# An antibody Fv against a GspE N-terminal domain protein

The starting design is an antibody Fv that sits on its target mainly through the heavy-chain loops. The target is a type II secretion system protein GspE N-terminal domain-containing protein from Desulfobacterales, possibly just one domain of it.

Target: MGNEYLTYRFGFMAVQKGFVTPEQVSNALEVQFDENVGAKKHRLIGEILVDMGFMDTSQVNKVLESMSEKPLPLLFDMRV

Starting Fv: VH: EVQLVQSGPEVKKPGASIKVSCRASGYKSRFYLITWVRQAPGQGLEWMGWIIVPNGLTNSAQKFQGRVTMTTDTSTSTAYMEVRSLRSDDTAVYYCARSNLFAPPSSFFDYWGQGTLVTVSS VL: DIVMTQSPLSLPVTLGQPASISCRSSRGLLYSDGNVGLNWFQQRPGQSPRRLIHNASKRDSGVPDRFSGSGSRTDFTLKISRVEAEDVGVYYCMQLLQAPITFGQGTKVEIK

In silico complex, binder last:
């Protein structure tokens, strides 16, 4: 599993917890993509979401804890 | 507002192939999936499969595996679905439907294309 | 595969009267996060399907409040409190718990 899988998993779980909307995640990923290509920045999705004002650090930490403990629904695995 | 515009109707002979296009417009996002559903005349809806736009991964119903190819062109925000070795029972309206990649599945299929009629006859 | 069974398949109704459509799944549709993988679609004659209800009971934006969804586990219902002429069409339930994604057979609503 690559970085892409963990990034998508983070986004999906943040939406599941009600911290962000799917559109907010998509917008942050567009920023991440543009930074990786143009500016050679490598910010994580959670950092971008905080900087955009869509999440706070406490919410990011809650998502990260869930990623290490909970299995994902089958349909998520079929998307990645 | 997101709109899905599909290619126009086509008439094909048995054994030919058809490639239906589905262009997403209204917003420039690469983080969605496109689902293909068909409906034979007078019949219900049948799921064919989906494609994950950012990475091109697909999942399709077993009855279509080996005959159906789904692809994307992210530069034009267009998804394609090709059916090979057409038979008369492939006559149907083919729909594309969009879902945000990060939406819960309970929120899928919020936008539908207008449908593409494909008629397969001798 | 999850089998989705709708009843009735044909539903003639009188304008202004209620209508009720049943959908039963061959297994429970509850996700671990509490969401329900059951959506309802309306297809008016000659048109694409339109989502009415998602998550079993959540009405989509722009859908009139005479439409409501309810149910749990395997038994789901779409209700129209007072049928209007524009409600003619075929209604489908759809499960999104697992692939292959499957639909009910459809319920044709007509004004009698």
């Amino acid at each position: 599993m690559g970085n892409e899988y963990l990034t998508y998993r983070f986004g999906f779980m943040a939406v599941q917890k009600g911290f962000v909307t799917p559109e907010q995640v998509s917008n942050a990923l567009e920023v991440q993509f543009d930074e990786n290509v143009g500016a050679k920045k490598h910010r994580l999705i959670g950092e971008i979401l905080v900087d955009m004002g869509f999440m706070d650090t406490s919410q990011v930490n809650k998502v990260l804890e869930s990623m290490s403990e909970k299995p994902l629904p089958l349909l998520f695995d079929m998307r990645v | 507002e997101v709109q899905l515009v599909q290619s126009g109707p086509e008439v094909k002979k048995p054994g030919a192939s058809i490639k239906v296009s589905c262009r997403a417009s209204g917003y420039k996002s690469r983080f969605y999936l496109i689902t293909w559903v068909r409906q034979a005349p007078g019949q219900g809806l049948e799921w064919m499969g989906w494609i994950i736009v950012p990475n091109g991964l697909t999942n399709s119903a077993q009855k279509f595996q080996g005959r159906v190819t789904m692809t994307t062109d992210t530069s034009t925000s267009t998804a394609y679905m090709e059916v090979r070795s057409l038979r008369s029972d492939d006559t149907a309206v083919y729909y594309c439907a969009r879902s945000n990649l990060f939406a819960p599945p309970s929120s899928f299929f919020d936008y539908w294309g207008q449908g593409t009629l494909v008629t397969v006859s001798s | 595969d999850i089998v989705m069974t709708q009843s009735p398949l044909s539903l003639p109704v009188t304008l202004g009267q209620p209508a009720s459509i049943s959908c039963r799944s061959s297994r429970g549709l509850l996700y671990s996060d509490g969401n329900v993988g059951l959506n309802w679609f309306q297809q008016r004659p000659g048109q694409s399907p339109r989502r009415l209800i998602h998550n079993a009971s959540k009405r989509d934006s722009g859908v009139p409040d005479r439409f409501s969804g309810s149910g749990s586990r395997t038994d789901f219902t779409l209700k129209i409190s007072r049928v209007e002429a524009e409600d003619v069409g075929v209604y489908y339930c759809m499960q999104l718990l697992q692939a292959p994604i499957t639909f009910g057979q459809g319920t044709k609503v007509e004004i009698k």

Every structure here is predicted, and every binding outcome is computed from those structures rather than measured. Numbering runs sequentially along each chain. Binder residues carry HC (heavy chain) or LC (light chain), and unprefixed residues are the target's.

CDR-H1 lies along the helix bearing Ser26, Leu29, Glu30 and Phe33. CDR-H3 sets HC Phe102 among Tyr8, Phe12 and their neighbours, while CDR-H2 meets the tail around Met78. Each step mutates the incumbent, the best design so far.

## HC p.Pro54Ala and p.Asn100Gly

These two mutations are predicted to decrease affinity sharply, and no reliable pose emerges. HC Asn100 in CDR-H3 rests on Pro22 and hydrogen-bonds to Ser26, whereas HC Pro54 in CDR-H2 only grazes Tyr8. Glycine removes the bonding amide and loosens the loop, making it the likelier culprit.

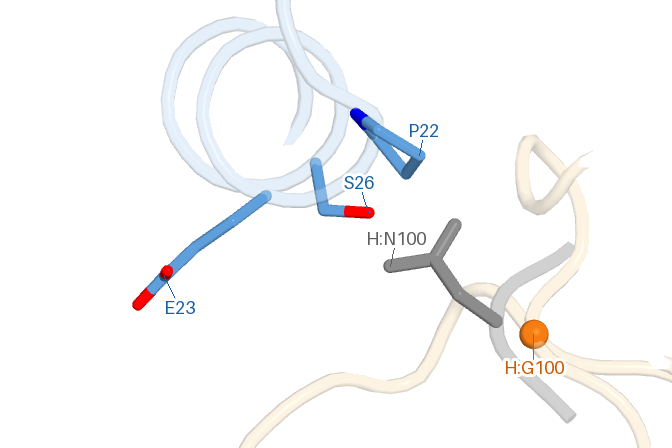
HC p.Asn100Gly beside Pro22, Glu23 and Ser26, with the old side chain gray, the new orange and target residues blue. The close-ups each come from a single predicted structure, whose polar contacts are dashed; the description keeps to bonds found in a majority of the models.

## HC p.Arg30His, p.Asn55Asp and p.Phe108Tyr

The modelled consequence for complex formation is a large loss, with the pose uncertain. HC Arg30 in CDR-H1 forms a salt bridge with Glu30 and lies against Phe33; histidine is shorter and mostly neutral. HC Asp55 also brings negative charge near Glu4, and HC Tyr108 adds a hydroxyl to a ring that met Arg79. Any could contribute.

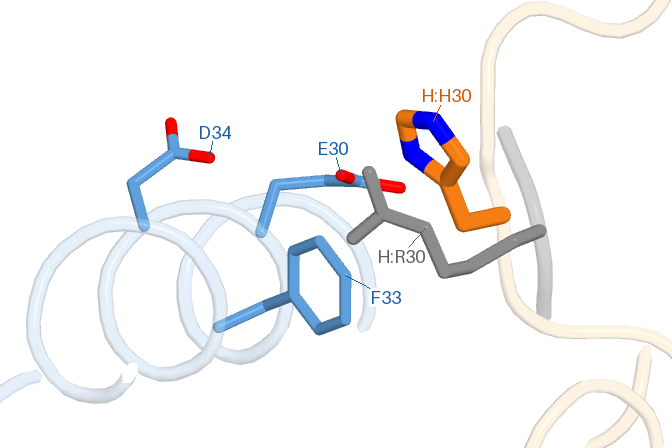
HC p.Arg30His with Glu30, Phe33 and Asp34.

## HC p.Leu57Phe and LC p.Leu97Ile

In short, expect much worse binding, with no dependable placement. Both leucines are peripheral: HC Leu57 brushes Val80, and LC Leu97 in CDR-L3 brushes Leu75. Such light contacts do not explain the result.

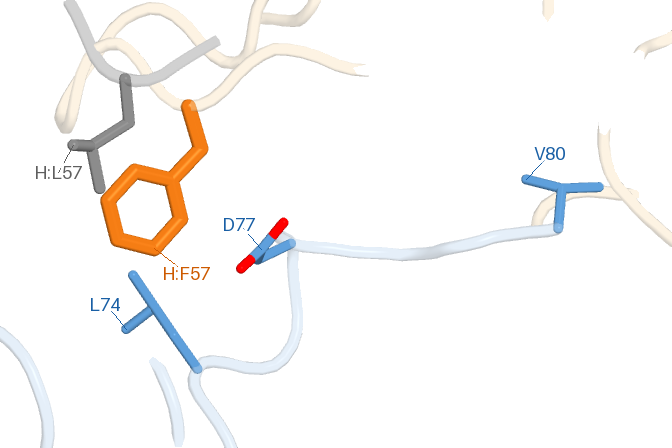
HC p.Leu57Phe near Leu74, Asp77 and Val80.

## HC p.Phe102Tyr, HC p.Phe108Gly and LC p.Tyr31Arg

With these mutations, predicted binding appears greatly diminished and the pose is unresolved. HC Phe102 fills a hydrophobic pocket of Tyr8, Gly11, Phe12, Pro22, Val25 and Leu29, where a hydroxyl may find neither room nor a partner. The rings of HC Phe108, against Arg79, and LC Tyr31, just reaching Leu75, go too, so blame cannot be assigned.

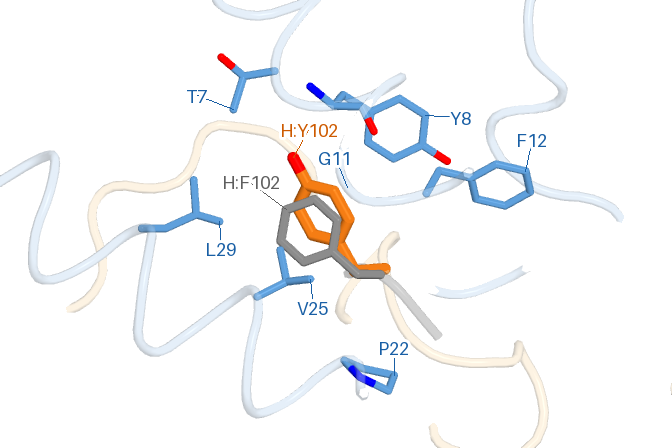
HC p.Phe102Tyr amid Tyr8, Gly11, Phe12, Pro22, Val25 and Leu29.

## HC p.Arg30Tyr and LC p.Leu97Arg

This variant is expected to bind far less avidly. HC Tyr30 keeps the contact with Phe33 but loses both the salt bridge and the backbone hydrogen bond to Glu30. LC Arg97 merely skims Met78. The pose shifts and HC Tyr27 reaches Glu30, apparently a poor substitute for a charge pair.

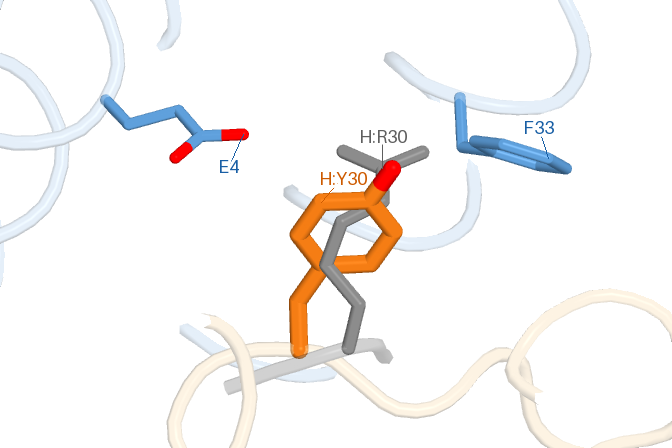
HC p.Arg30Tyr with Glu4 and Phe33, the old binder laid onto the new pose.

## HC p.Ser29Ile and LC p.Ala99Gly

Together these increase predicted affinity, and the variant becomes the incumbent. HC Ser29 grazed Ser26 and Glu30, while the isoleucine has no lasting contact. LC Ala99 lay against Met78; the glycine just reaches Val80.

The gain may therefore come from the way the Fv resettles. HC Lys28 now meets Glu30, HC Trp50 meets Val80 and HC Ile52 meets Met78. HC Arg30 gives up its backbone hydrogen bond but keeps its salt bridge. Neither mutation can be credited alone.

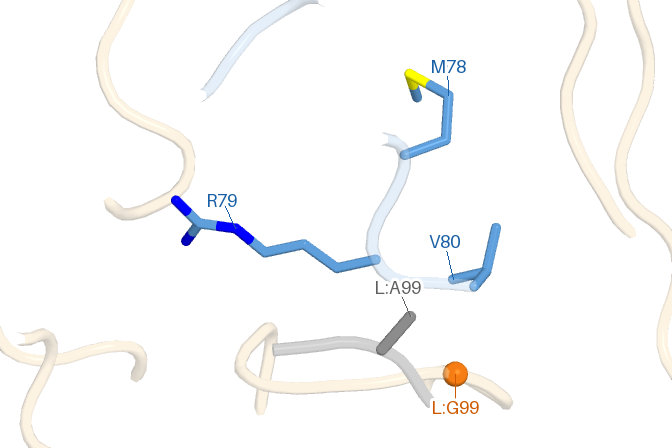
LC p.Ala99Gly beside Met78, Arg79 and Val80.

## HC p.Leu101Val, HC p.Ala103Pro and LC p.Ile101Pro

The computed result is a large loss. HC Val101 presses on Phe76 and Met78, where leucine only brushed Leu75 and Phe76. HC Pro103 trades alanine's contact with Pro22 for Phe12 and Leu74, and LC Pro101 loses a faint touch on Val80. The pose moves, and despite the new contacts, two prolines may constrain the loops unfavourably.

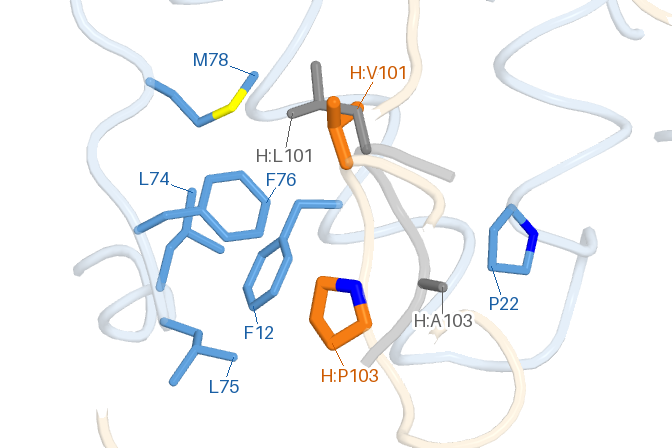
HC p.Ala103Pro and p.Leu101Val with Phe12, Pro22, Leu74, Phe76 and Met78.

## HC p.Tyr32Gly and p.Leu101Ser

Much worse binding is the prediction, with no trustworthy pose. HC Tyr32 only skirts Glu23 and Ser26, and HC Leu101 is similarly marginal at Leu75 and Phe76. Their bulk may instead support the loops that carry neighbouring HC Phe31 and HC Phe102.

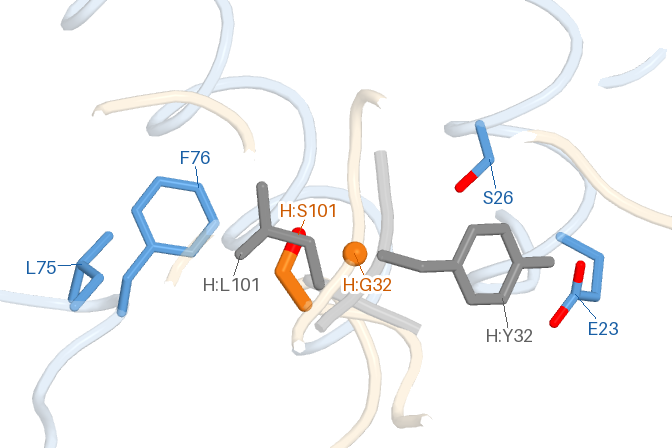
HC p.Leu101Ser and p.Tyr32Gly near Glu23, Ser26, Leu75 and Phe76.

## HC p.Lys28Glu, HC p.Leu33Val and LC p.Gly99Tyr

Modelled binding appears severely diminished here. HC Glu28 still lies against Glu30, now acid against acid, and the HC Arg30 salt bridge disappears as the pose shifts. HC Val33 meets Phe76 instead of Met78, LC Tyr99 finds no steady partner, and HC Trp50 leaves Met78 and Val80. Repulsion is a plausible part of the cost.

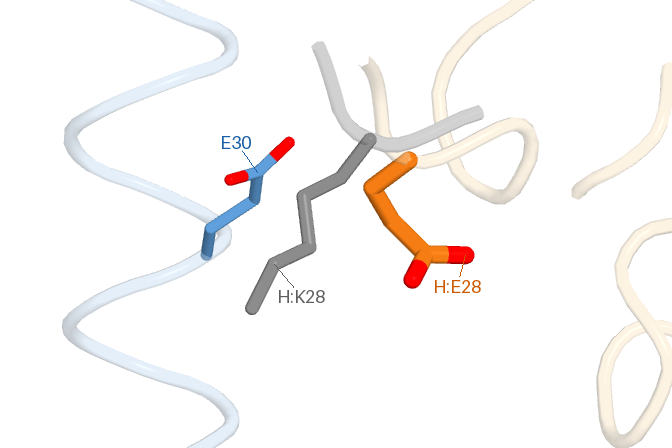
HC p.Lys28Glu next to Glu30.

## HC p.Phe31Ala, HC p.Pro54Leu and LC p.Gln98Leu

The binder is expected to hold the target less avidly. HC Phe31 spans Tyr8, Ser26, Leu29 and Glu30, whereas alanine reaches only Ser26. HC Leu54 moves from proline's contact with Tyr8 to Glu4 and Leu29, perhaps partly compensating, and LC Leu98 remains marginal. In the shifted pose, HC Phe102 also loses Phe12, and HC Asn100 its bond to the Pro22 backbone.

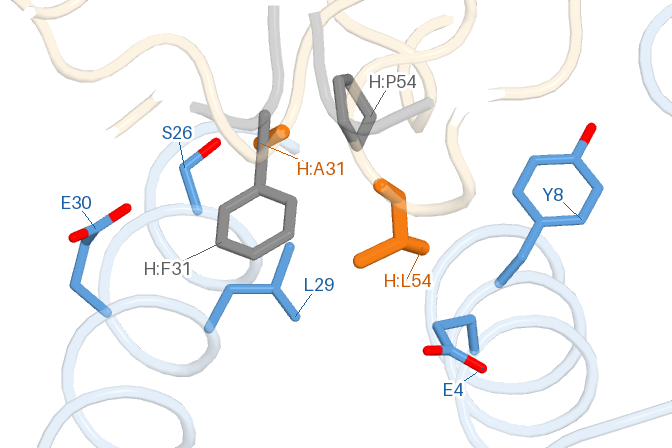
HC p.Phe31Ala and p.Pro54Leu with Glu4, Tyr8, Ser26, Leu29 and Glu30.

## HC p.Arg30Ser and p.Tyr32Asn

This pair cuts predicted affinity steeply and leaves the placement in doubt. Serine can reproduce neither the charge of HC Arg30 at Glu30 nor its long reach across Phe33. Replacing HC Tyr32 also strips a ring from CDR-H1, beside Glu23 and Ser26.

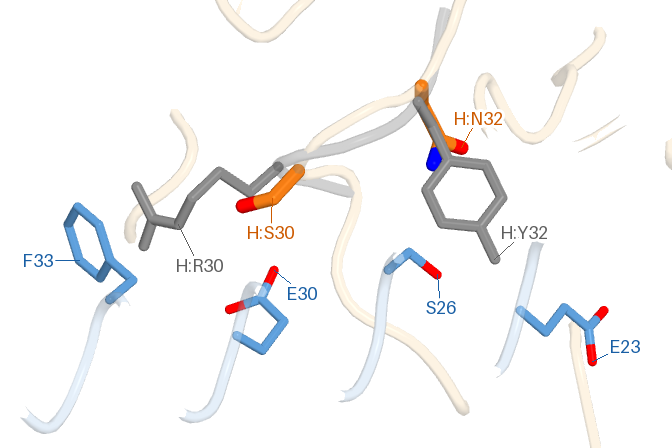
HC p.Arg30Ser and p.Tyr32Asn with Glu23, Ser26, Glu30 and Phe33, the variant laid onto the earlier design's pose.

## HC p.Asn100Lys and p.Phe108Thr

For the modelled complex this means a heavy loss, without a credible pose. HC Asn100 now hydrogen-bonds to both Ser26 and the Pro22 backbone. Lysine could in principle pair with Glu23, but probably cannot mimic that compact amide. HC Phe108 only grazes Leu75, though threonine there could disturb the loop.

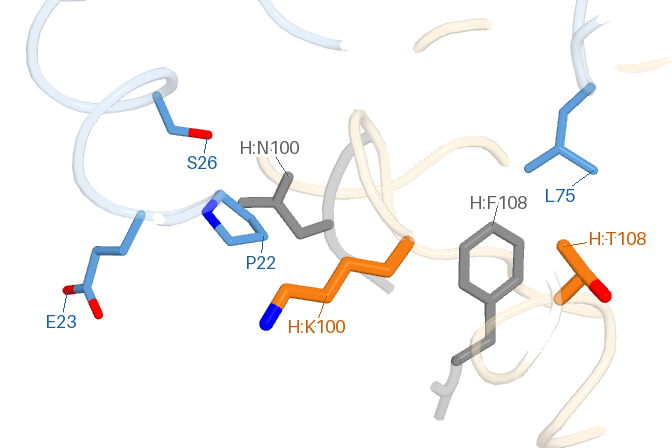
HC p.Asn100Lys and p.Phe108Thr near Pro22, Glu23, Ser26 and Leu75.

## HC p.Arg30Leu, HC p.Pro54Ile and LC p.Asp33Thr

Put briefly, binding is predicted to be far worse, and the docking is uncertain. HC Leu30 offers a greasy surface for Phe33 but no charge for Glu30. HC Ile54 replaces a proline resting on Tyr8, while LC Asp33 has no steady contact to lose. The missing salt bridge is again a suspect.

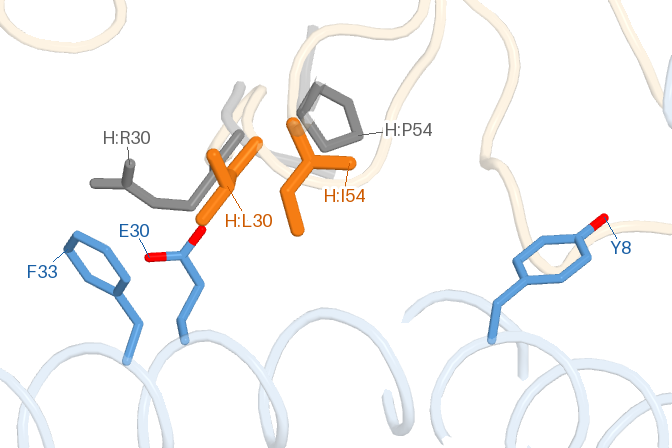
HC p.Arg30Leu and p.Pro54Ile with Tyr8, Glu30 and Phe33.

## HC p.Phe31Gln and p.Phe102Glu

With both present, computed binding falls drastically and no convincing pose remains. The rings of HC Phe31 and HC Phe102 together cover the hydrophobic patch around Tyr8 and Leu29. Polar replacements would lose that burial, and glutamate would pay dearly to shed its water in the pocket.

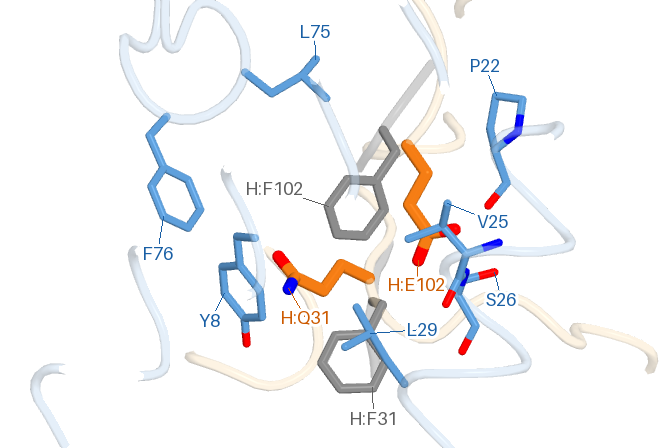
HC p.Phe102Glu and p.Phe31Gln with Tyr8, Pro22, Val25, Ser26 and Leu29, the variant laid onto the earlier design's pose.

## HC p.Leu33Ala, HC p.Ile52Phe and LC p.Gly99Lys

These mutations are predicted to make the binder less avid. HC Leu33 and HC Ile52 both lie against Met78; the alanine falls short of the target, and the phenylalanine meets Asp77 instead. LC Lys99 gains no lasting contact. HC Trp50 also leaves Met78 as the pose shifts, so lost hydrophobic cover on the tail may explain the decline.

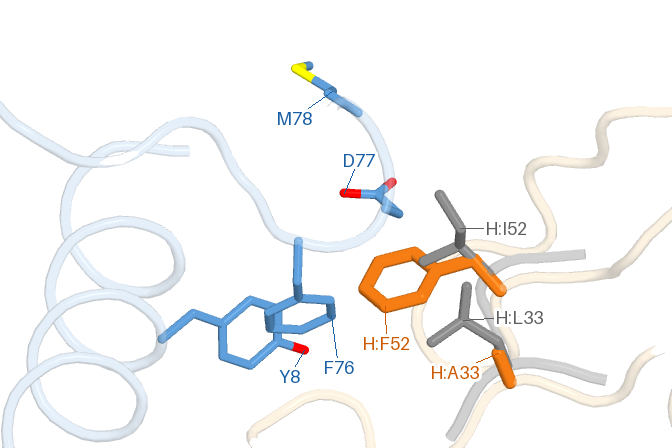
HC p.Ile52Phe and p.Leu33Ala near Tyr8, Phe76, Asp77 and Met78.

## HC p.Tyr32Arg and LC p.Tyr31Arg

The two arginines decrease predicted affinity greatly. HC Arg32 turns a glancing contact into a salt bridge with Glu23, and HC Asn100 also bonds to Glu23. But HC Phe31 leaves Ser26 and HC Ile52 leaves Met78, while LC position 31 stays clear of the target. The new charge pair seemingly cannot repay the lost packing.

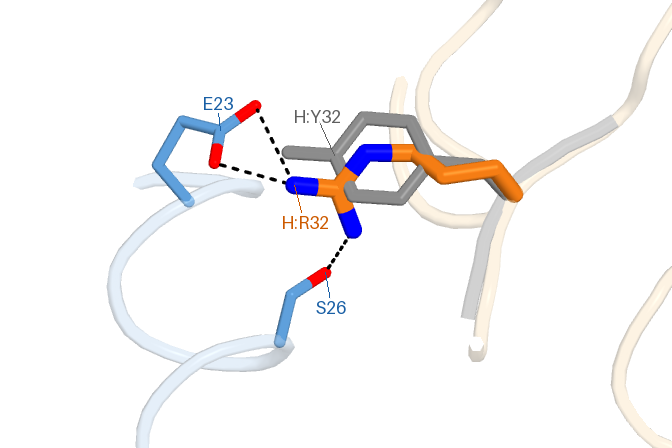
HC p.Tyr32Arg beside Glu23 and Ser26.

## HC p.Arg30Leu and p.Tyr32Arg

The predicted effect on the complex is a large loss. HC Leu30 still touches Glu30 and Phe33, without the salt bridge. HC Arg32 pairs with Glu23 and Glu30 and hydrogen-bonds to Ser26, but the pose shifts, and HC Trp50 and HC Ile52 lose Val80 and Met78. Relocating the charge does not appear to substitute for the original arrangement.

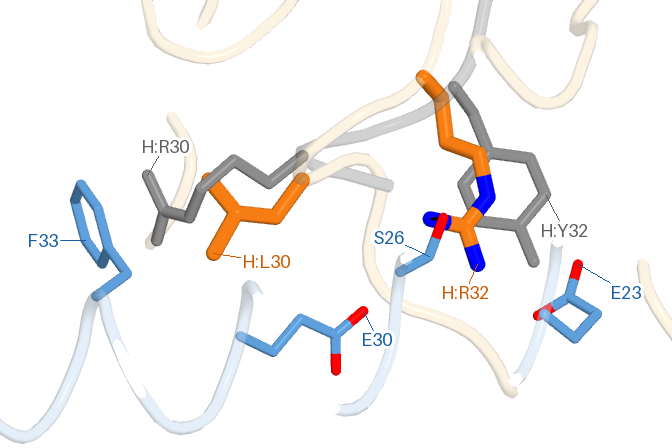
HC p.Arg30Leu and p.Tyr32Arg with Glu23, Ser26, Glu30 and Phe33.

## HC p.Pro104Tyr, HC p.Phe108Leu and LC p.Tyr31Phe

In short, better binding is predicted, and this variant becomes the incumbent. HC Pro104 had no steady contact, whereas the tyrosine lies against Leu75, as does HC Leu33 now. HC Leu108 gives up a faint touch on Leu75, and LC Phe31 remains away from the target. Added hydrophobic cover on Leu75 is a reasonable explanation, though no variant separates the mutations.

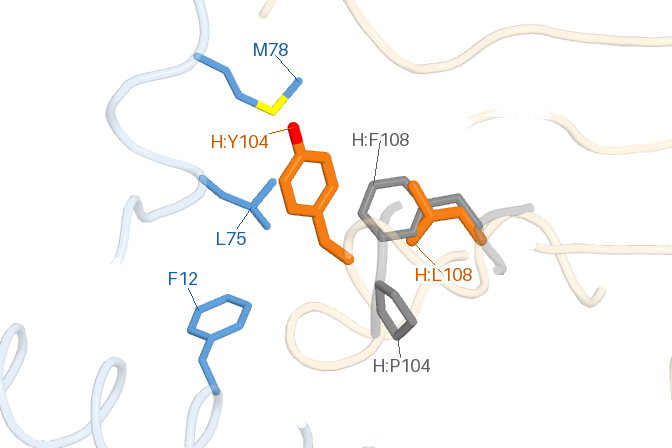
HC p.Pro104Tyr and p.Phe108Leu near Phe12, Leu75 and Met78.

## The resulting design

That incumbent is the best design overall, with a confident modelled interface and far better predicted binding than the start. It carries HC p.Ser29Ile, p.Pro104Tyr and p.Phe108Leu, plus LC p.Ala99Gly and p.Tyr31Phe.

Final Fv: VH: EVQLVQSGPEVKKPGASIKVSCRASGYKIRFYLITWVRQAPGQGLEWMGWIIVPNGLTNSAQKFQGRVTMTTDTSTSTAYMEVRSLRSDDTAVYYCARSNLFAYPSSLFDYWGQGTLVTVSS VL: DIVMTQSPLSLPVTLGQPASISCRSSRGLLFSDGNVGLNWFQQRPGQSPRRLIHNASKRDSGVPDRFSGSGSRTDFTLKISRVEAEDVGVYYCMQLLQGPITFGQGTKVEIK

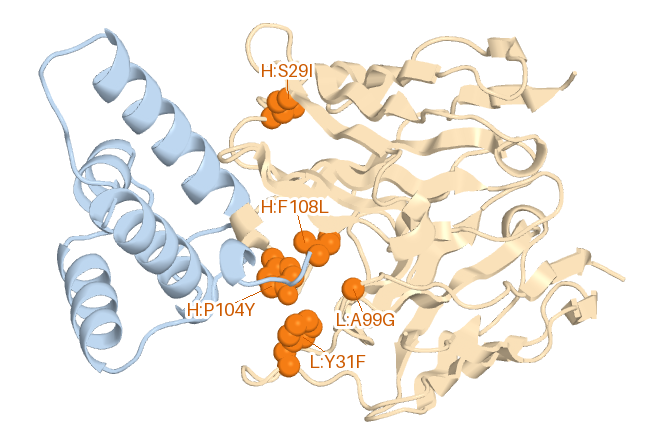
The final complex, with the target pale blue, the binder pale orange and side chains that differ from the start as orange spheres.

## What this target wants

Since mutations always came in groups, these preferences are inferences. The predictions favor phenylalanine at HC 102, in the pocket between the helices bearing Phe12 and Val25, and another at HC 31, across Tyr8 and Leu29. They favor arginine at HC 30 for Glu30 and Phe33, with HC Lys28 alongside, and the compact amide of HC Asn100 for Pro22 and Ser26. Leu75 suits hydrophobic cover, supplied by HC Leu33, HC Ile52, HC Leu101 and HC Tyr104.

They disfavor polar groups in the pocket, an acid beside Glu30, large side chains at LC 99, and replacing HC Tyr32, even to gain a salt bridge. HC Asp110 remains close to the like charge of Glu23, an untested liability.